# Side-chain recognition between a minibinder and a putative pre-16S rRNA nuclease

The target was a putative pre-16S rRNA nuclease from Betaproteobacteria.

Target sequence: MTQFNTYDLKEIIEKKGSVLAFDLGIKKIGVAVGNNVLKTSRNLITFYSKNKNQRIEKIKQLVNEWQPVYLVLGLPLNQDLSANDTTKFCINTAKDIEKNINLPIFFVNENYSSTSAEEFIKDLGNKKQKNNNALVDQVAANIILQSHFNEVEKQMRSLDA

Starting minibinder sequence: DDDDDEELEEKEKEHNEHISTLKEVKKNLKSKRLKRVVKRLIKILKKRFKKALKGGDLEDIDIYIIILKVLVRQIIASVLEKELEEQ

Predicted starting complex, target first:
């Protein structure tokens, strides 16, 4: 059985080097590269794929070229944090990547990073939230990667305190 | 099937471990307001896990667990940061 691995941030803090991030769409995939020592990120390319095999082969090519120490993927969710078809696509694509590329994979969700935890939980419990089932827009790959670096920095500060 | 039963048991154990982590965070919070936020999150997550179990689809349960991992990590960090800001 293939085991899907999502690593704890502590386990990857000591891995220094390049990181690739992906904004996974069914047809269009945004790619960013960054340096986890400098905590910098930039968009690299956007590519299109017709099927799973083309998508995985392009990702393998990028991994071979950039030699990242781990990968970061956006995890889109509905506003109520339930899964949708895009969520399932992203998770299944991550499983395909894991089968073909032996690197740690980290998911980042951007839906509510700027909202207070209190407002977030209130929104989850609200029955009227159904009117806000609009799809949450996917975030550009460099923003996904920068959000990951910001999360790592916050965790490091918590450990020092 | 024995493999399915063993996988389901592992998913239930993982769910329970994440819920236990949230309960520990709640216990250590000073803010009554933030305790109520975490308590409500625990209630929502337990309800979603029960619904996933009732559906009986191992893929749906696996998807729930992946989402749980991401959310627990990010929400705990947000709640602890908010408590520090309020002090």
């Amino acid at each position: 059985m293939t085991q899907f691995n999502t690593y704890d941030l502590k386990e990857i803090i000591e891995k220094k080097g390049s990181v690739l991030a992906f904004d996974l769409g069914i047809k269009k995939i945004g790619v960013a590269v960054g340096n986890n020592v400098l905590k910098t990120s930039r968009n690299l390319i956007t590519f299109y794929s017709k099927n799973k095999n083309q998508r995985i082969e392009k990702i393998k090519q990028l991994v071979n070229e950039w030699q990242p120490v781990y990968l970061v993927l956006g995890l889109p969710l509905n506003q109520d944090l339930s899964a949708n078809d895009t969520t399932k696509f992203c998770i299944n694509t991550a499983k395909d990547i894991e089968k073909n590329i032996n690197l740690p994979i980290f998911f980042v969700n951007e839906n509510y990073s700027s909202t207070s935890a209190e407002e977030f939980i209130k929104d989850l419990g609200n029955k009227k939230q159904k009117n806000n089932n609009a799809l949450v827009d996917q975030v550009a790959a460099n923003i996904i990667l920068q959000s990951h670096f910001n999360e790592v920095e916050k965790q490091m500060r918590s450990l020092d305190a | 099937d024995d493999d399915d039963d063993e996988e389901l048991e592992e998913k239930e154990k993982e769910h329970n471990e994440h819920i236990s982590t949230l309960k520990e965070v709640k216990k250590n919070l000073k803010s009554k307001r933030l305790k109520r936020v975490v308590k409500r999150l625990i209630k929502i997550l337990k309800k979603r896990f029960k619904k996933a179990l009732k559906g009986g689809d191992l893929e749906d349960i696996d998807i729930y667990i992946i989402i749980l991992k991401v959310l627990v990590r990010q929400i705990i960090a947000s709640v602890l940061e908010k408590e520090l800001e309020e002090q």

All structures and outcomes described here were predicted computationally and, however plausible, have not been checked by experiment.

## Step 1. Asp62Thr/Ile67Thr/Arg73Pro/Glu81Arg

These substitutions in binder helix 3 reduced predicted binding relative to the starting design, the initial template. Arg73 had formed a salt bridge with target Glu151 and a hydrogen bond to the target's Phe107 backbone; proline made neither and probably strained the helix. Thr62 lost the salt bridge to target Lys95, Thr67 no longer reached target Ala83, and Arg81 placed a like charge beside target Lys154.

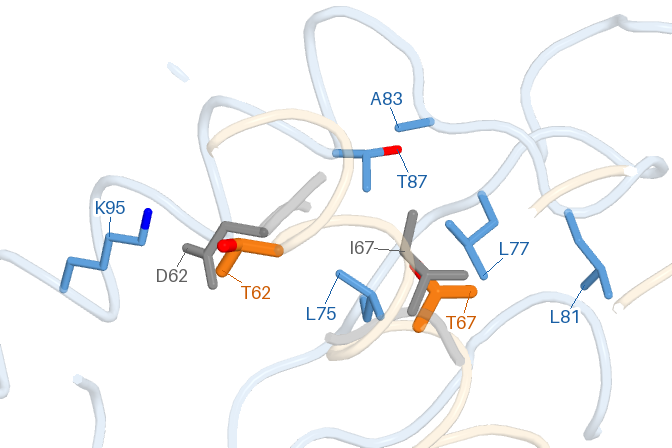
Ile67Thr and Asp62Thr near target Leu77, Ala83 and Lys95, with old side chains gray, new ones orange and target residues blue. The close-ups each come from a single predicted structure, whose polar contacts are dashed; the description keeps to bonds found in a majority of the models.

## Step 2. Arg48Ile/Leu71Trp/Arg73Phe/Val79Leu

This variant ranked far lower. It could not be placed reliably on the target, so its contacts were unknown. The template's Arg48 and Arg73 had donated hydrogen bonds to the target backbone, which hydrocarbon side chains cannot do. Tryptophan may also have been too bulky where Leu71 had rested against target Leu81.

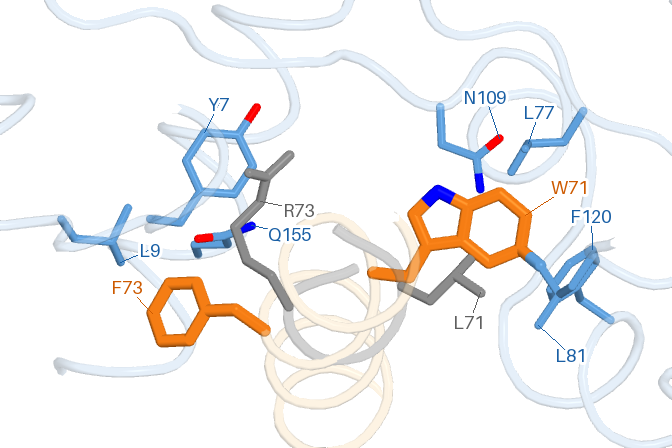
Arg73Phe and Leu71Trp with target Tyr7, Leu9, Leu77 and Leu81.

## Step 3. Ile63Leu/Leu71Phe/Ile75Pro

The predicted effect was strongly negative, and no dependable complex emerged. Ile63 had lain against target Lys88 and Ile91, Leu71 against target Leu81, and Ile75 against target Phe120. Proline within helix 3 was a plausible cause, although its effect could not be separated from the reshaping of the other hydrophobic side chains.

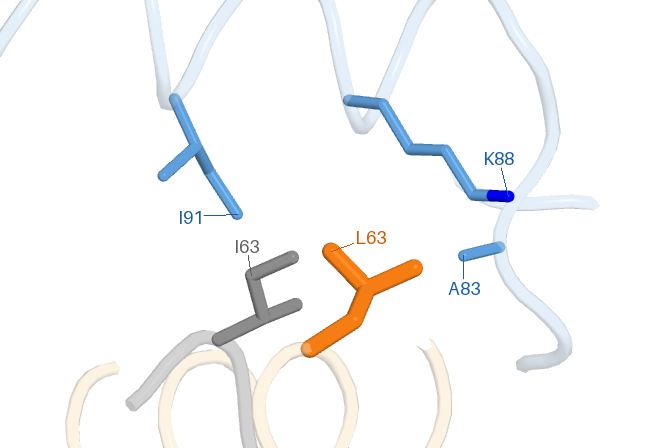
Ile63Leu beside target Ala83, Lys88 and Ile91.

## Step 4. Asp3Ile/Ile44Asn/Val70Leu

Together these substitutions were expected to hurt. The contacts offered little explanation: position 3 stayed outside the interface, Asn44 still met target Leu124, and Leu70 kept target Leu75 and Phe107 while adding Val108 and Asn109. Binder Arg33 did lose its packing against target Glu118.

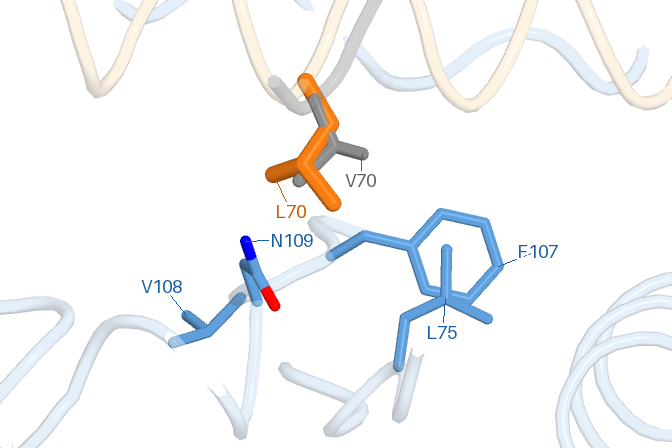
Val70Leu among target Leu75, Phe107, Val108 and Asn109.

## Step 5. Glu7Arg/Glu59Arg/Gln74Met

Predicted binding fell sharply, leaving the binder's placement uncertain. Neither glutamate had appreciably engaged the target, whereas Gln74 had hydrogen-bonded to the backbone of target Asn109. Losing that amide may have mattered, as may the charge reversals.

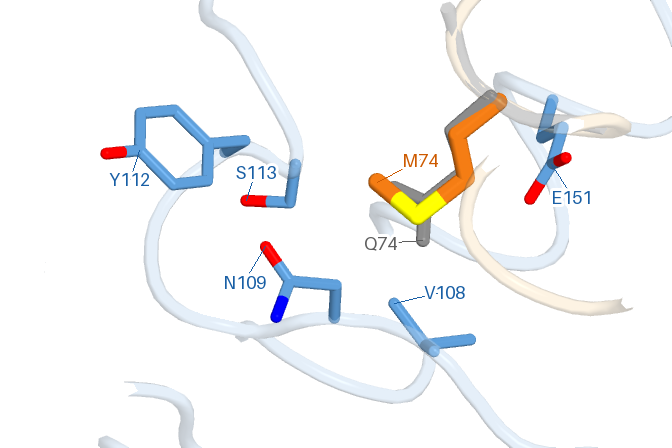
Gln74Met near target Asn109, Tyr112 and Glu151.

## Step 6. Asp62Tyr/Ile66Gln/Glu81Leu

This design was expected to be a weaker binder. Tyr62 and Leu81 offered only packing where the acids had formed salt bridges with target Lys95 and Lys154. Gln66 retained target Phe4 and Ile91 but lost Phe107, and its polar amide probably suited that hydrophobic patch poorly.

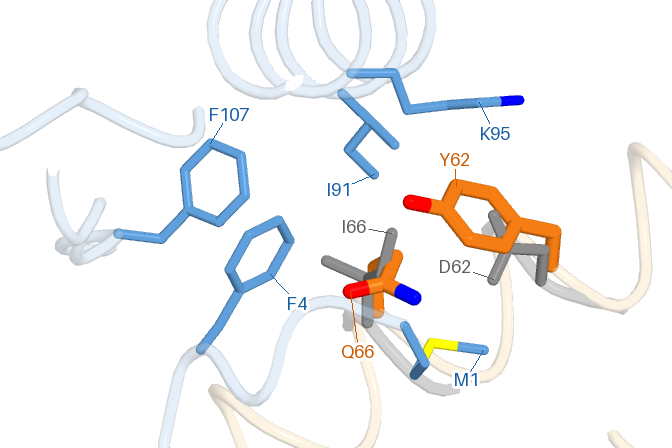
Ile66Gln and Asp62Tyr with target Phe4, Ile91, Lys95 and Phe107.

## Step 7. Glu59Leu/Asp62Asn/Lys69Tyr/Ile75Tyr

The combination ranked far below the template and gave no trustworthy binding geometry. Positions 59 and 69 had been peripheral. Likelier causes were the removal of the charge paired with target Lys95 and the introduction of a large phenol where Ile75 had met target Phe120.

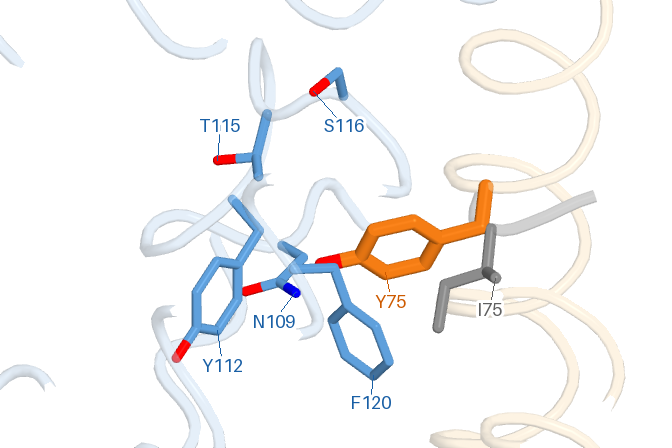
Ile75Tyr near target Tyr112, Ser116 and Phe120.

## Step 8. Arg48Leu/Leu53Lys/Leu84Ile

Predicted binding was essentially unchanged, and the template was retained. Leu48 exchanged arginine's hydrogen bonds to the backbone of target Asp80 and Leu81 for packing against target Leu81 and Ser82. Positions 53 and 84 made no lasting contact. Elsewhere, new packing on target Tyr7 and Asn109 may have offset lost contacts with target Lys95 and Leu75.

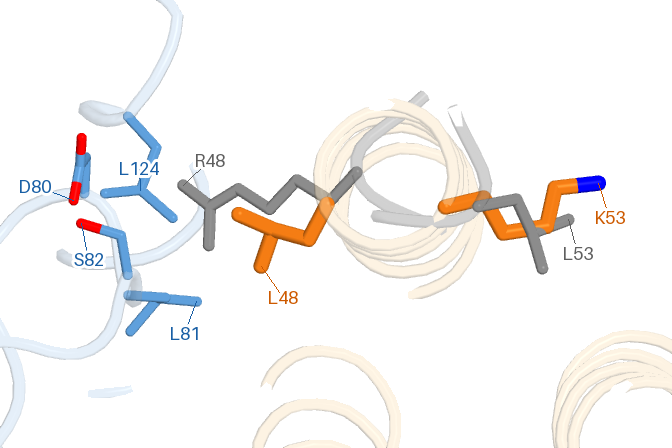
Arg48Leu and Leu53Lys, shown with target Asp80, Leu81 and Ser82.

## Step 9. Arg40Lys/Ile66Met/Val79Ile

These conservative substitutions had a negative predicted effect. Lys40 still lay against target Ile121, and position 79 still only grazed target Ala117. The visible loss was at Met66, which no longer contacted target Phe107, suggesting that branched isoleucine fitted this patch better than a flexible chain.

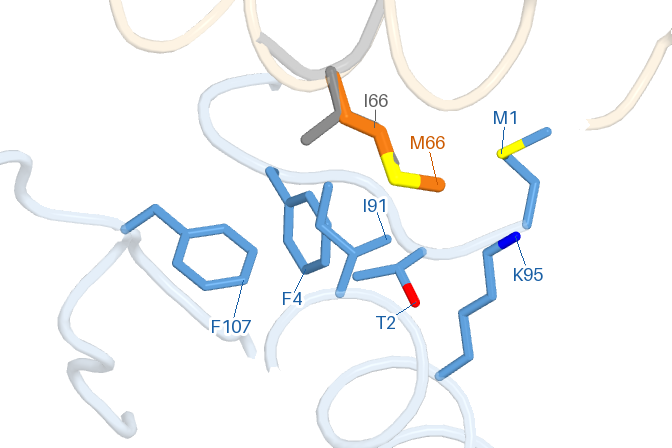
Ile66Met among target Phe4, Ile91 and Phe107.

## Step 10. Leu71Lys/Arg73Ser/Glu81Ser

This set was expected to hurt greatly, and no bound arrangement could be assigned with confidence. The serines removed the charges that had paired with target Glu151 and Lys154, while lysine put a charge where Leu71 had touched the nonpolar target Leu81. Any of these could have contributed.

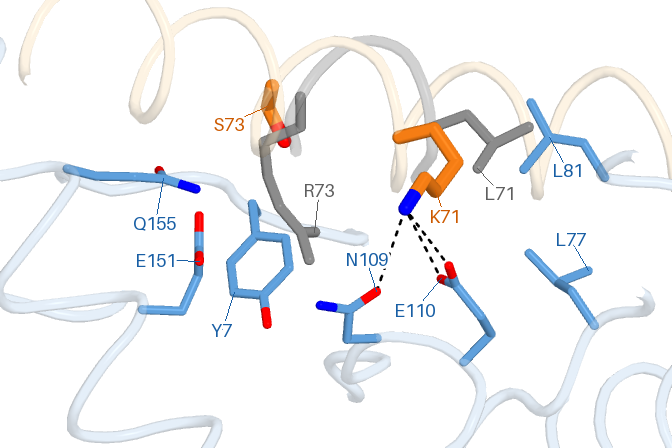
Arg73Ser and Leu71Lys near target Leu77, Leu81 and Glu151.

## Step 11. Val37Ile/Arg48Gln/Ser78Asp

Predicted binding improved, and this variant became the template. Ser78 had scarcely reached the target, whereas Asp78 formed a salt bridge with target Lys154 and hydrogen bonds with target Tyr112 and the Ala117 backbone. This was plausibly the main gain, though it was not tested alone.

Gln48 preserved the backbone hydrogen bond to target Asp80 and packed against target Leu81. Ile37 kept target Ala117 and Glu118 but lost Ile121. Binder Tyr64 newly engaged target Ser82 and Ala83, while binder Asp62 lost its salt bridge.

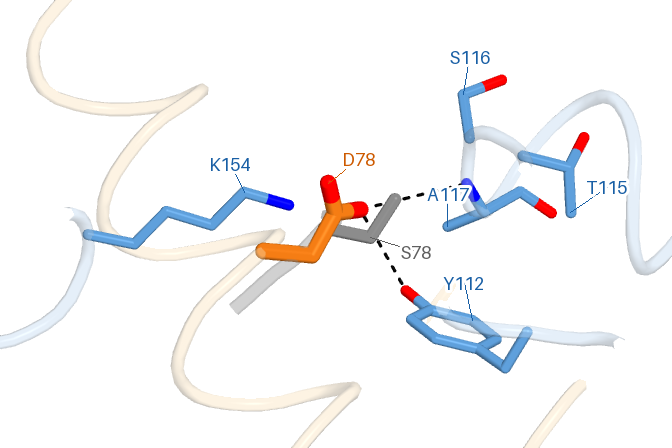
Ser78Asp with target Tyr112, Ala117 and Lys154.

## Step 12. Glu59Asp/Arg73His/Asp78Glu

Against the new template, this design ranked lower. Histidine, shorter than arginine and mostly neutral, lost the bonds to target Glu151 and the Phe107 backbone. Glu78 kept the salt bridge to target Lys154 but not aspartate's hydrogen bonds, suggesting that length mattered as well as charge. Asp59 made no persistent contact.

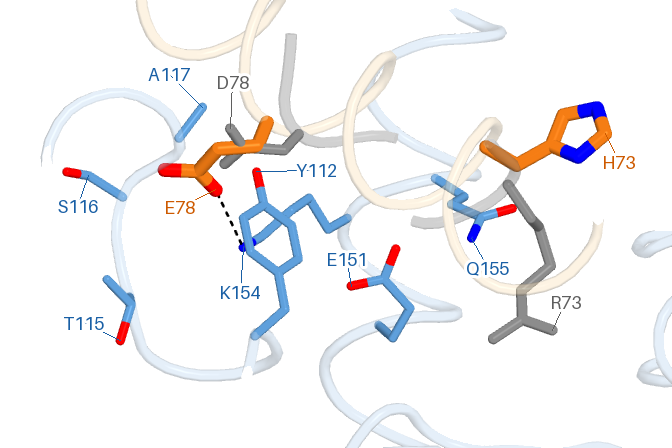
Asp78Glu and Arg73His near target Tyr112, Glu151 and Lys154.

## Step 13. Val25Thr/Gln74Phe/Glu81Gln

A weaker binder was predicted. Phe74 lay against target Ser116 and Ala117 but could not replace glutamine's hydrogen bond to the target's Asn109 backbone. Gln81 gave up the salt bridge that Glu81 made with target Arg157 in this template. Thr25 stayed outside the interface, so the lost polar contacts seemed the likelier cause.

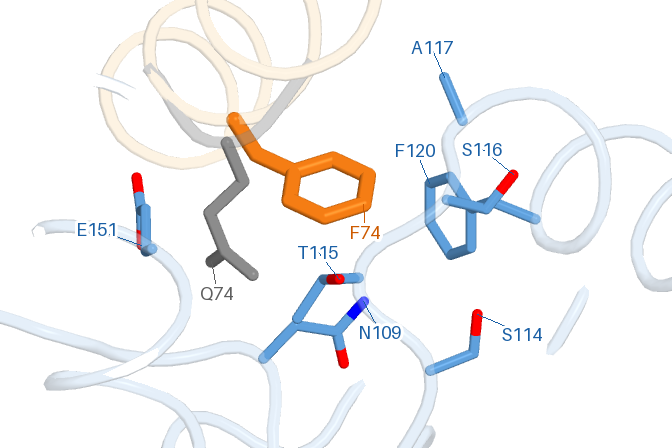
Gln74Phe with target Asn109, Ser116 and Ala117.

## Step 14. Val25Arg/Arg33Thr/Glu59Leu/Glu81Gln

Predicted binding was greatly reduced. Thr33 and Gln81 lost the salt bridges to target Glu118 and Arg157, respectively, and only brushed those residues. Arg25 and Leu59 made little or no contact. Removing charge pairs from binder helices 2 and 3 at once may have accounted for the size of the drop.

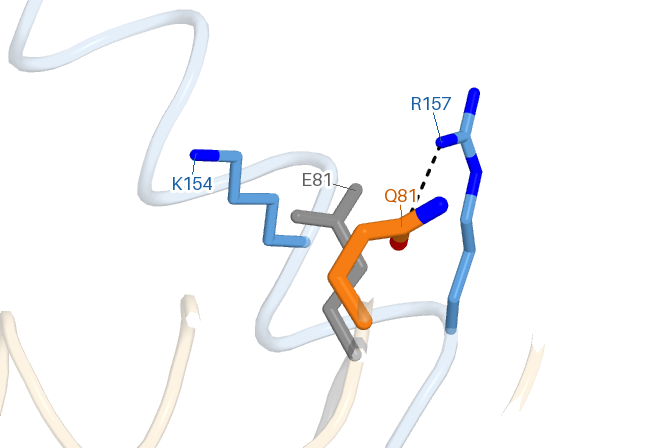
Glu81Gln beside target Lys154 and Arg157.

## Step 15. Leu41Tyr/Ile76Val/Ala77Thr/Glu81Tyr

These substitutions were expected to help and were carried forward into the template. Ala77 had touched only target Gln155; threonine hydrogen-bonded to it and also reached target Glu151 and Lys154. Tyr81 replaced the salt bridge to target Arg157 with a hydrogen bond and packed against both that residue and target Lys154. Side chains combining a carbon surface with a hydroxyl probably suited these long polar partners.

Tyr41 traded target Phe120 and Ile121 for Leu81 and Ala117, and Val76 lost a marginal contact with target Tyr7. The individual contributions remained unresolved.

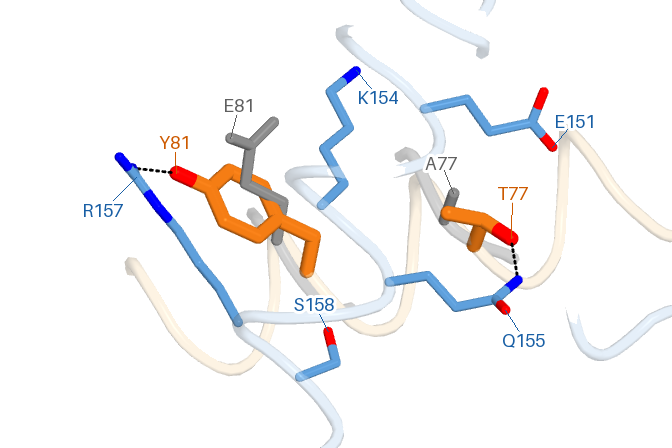
Glu81Tyr and Ala77Thr with target Glu151, Lys154, Gln155 and Arg157.

## Step 16. Asp62Trp/Ile66Trp/Gln74Asn

The predicted effect was negative. Trp62 replaced the salt bridge to target Lys95, present again in this template, with packing, while Trp66 reached only the same partners as isoleucine. Asn74 hydrogen-bonded to target Glu151 instead of the Asn109 backbone, perhaps because it was too short. Binder Thr77 also lost its hydrogen bond to target Gln155.

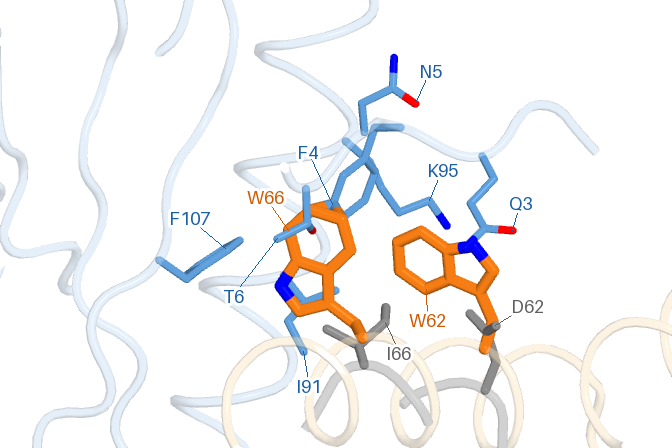
Ile66Trp and Asp62Trp near target Phe4, Ile91, Lys95 and Phe107.

## Step 17. Asp62Asn/Ile66Lys/Val72Asp/Leu80Pro

This variant was expected to be a much weaker binder, and it shifted on the target. Lys66 lost target Phe4, Asp72 lost target Tyr7, and Asn62 no longer paired with target Lys95. Charges were probably unwelcome against the aromatic rings, and Pro80 may have distorted helix 3.

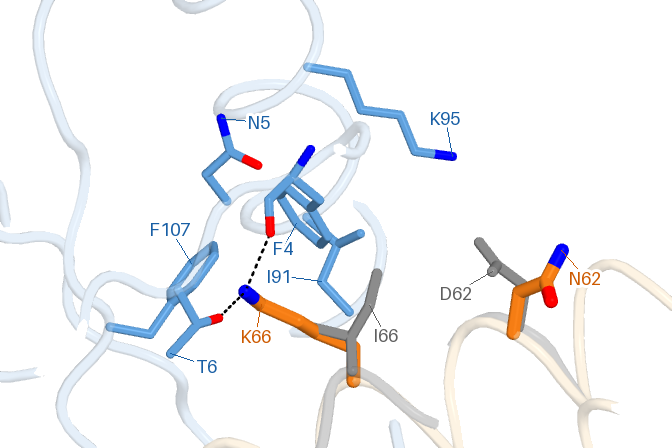
Ile66Lys and Asp62Asn with target Phe4, Ile91, Lys95 and Phe107.

## Step 18. Glu59Met/Arg73Phe/Ile75Val/Leu84Phe

The design ranked lower than the template. Phe73 rested against target Phe106 and Gln155 but lacked arginine's bonds to target Glu151 and the Phe107 backbone, and neighboring binder Gln74 lost its own hydrogen bond. Added packing between Phe84 and target Ser158 apparently did not compensate. Positions 59 and 75 remained marginal.

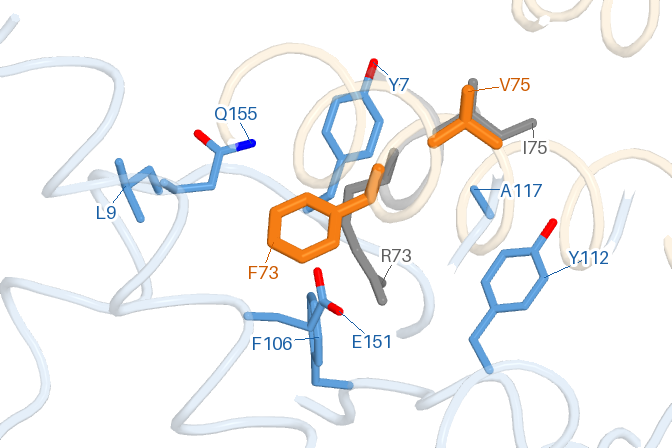
Arg73Phe and Ile75Val near target Phe106, Tyr112, Glu151 and Gln155.

## What the target wants from a binder

The best design came from step 15 and ranked far higher than the start. It carried Val37Ile/Leu41Tyr/Arg48Gln/Ile76Val/Ala77Thr/Ser78Asp/Glu81Tyr, and its interface was predicted with confidence.

Final sequence: DDDDDEELEEKEKEHNEHISTLKEVKKNLKSKRLKRIVKRYIKILKKQFKKALKGGDLEDIDIYIIILKVLVRQIVTDVLYKELEEQ

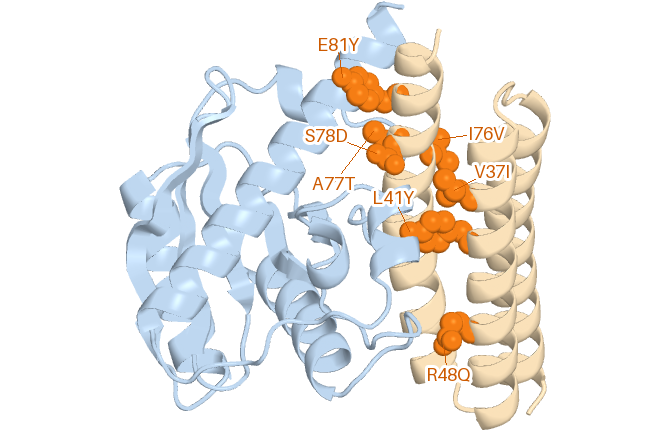
The final complex, with the target pale blue, the binder pale orange and side chains differing from the start as orange spheres.

The predictions favored an interface carried mainly by binder helix 3. Branched aliphatic side chains at positions 63, 66, 67, 70 and 71 covered the target's hydrophobic surface around Phe4, Leu75, Leu77, Ile91 and Phe107. Beside them, binder Arg73 and Gln74 reached the target backbone, with the arginine also pairing with target Glu151. Every variant replacing Ile66, Arg73 or Gln74 ranked lower, although each carried other substitutions too.

Facing target Lys154, Gln155 and Arg157, the favored binder residues were a small hydroxyl-bearing one at 77, a short acid at 78 and a hydrogen-bonding aromatic at 81. On helix 2, Arg33 complemented target Glu118, Ile37 and Tyr41 supplied packing, and position 48 appeared to tolerate either hydrogen bonding or nonpolar contact.

The predictions disfavored designs with proline in helix 3, charged or polar groups in place of the central aliphatic residues, or hydrophobic bulk in place of the polar contacts at binder positions 62, 73 and 74.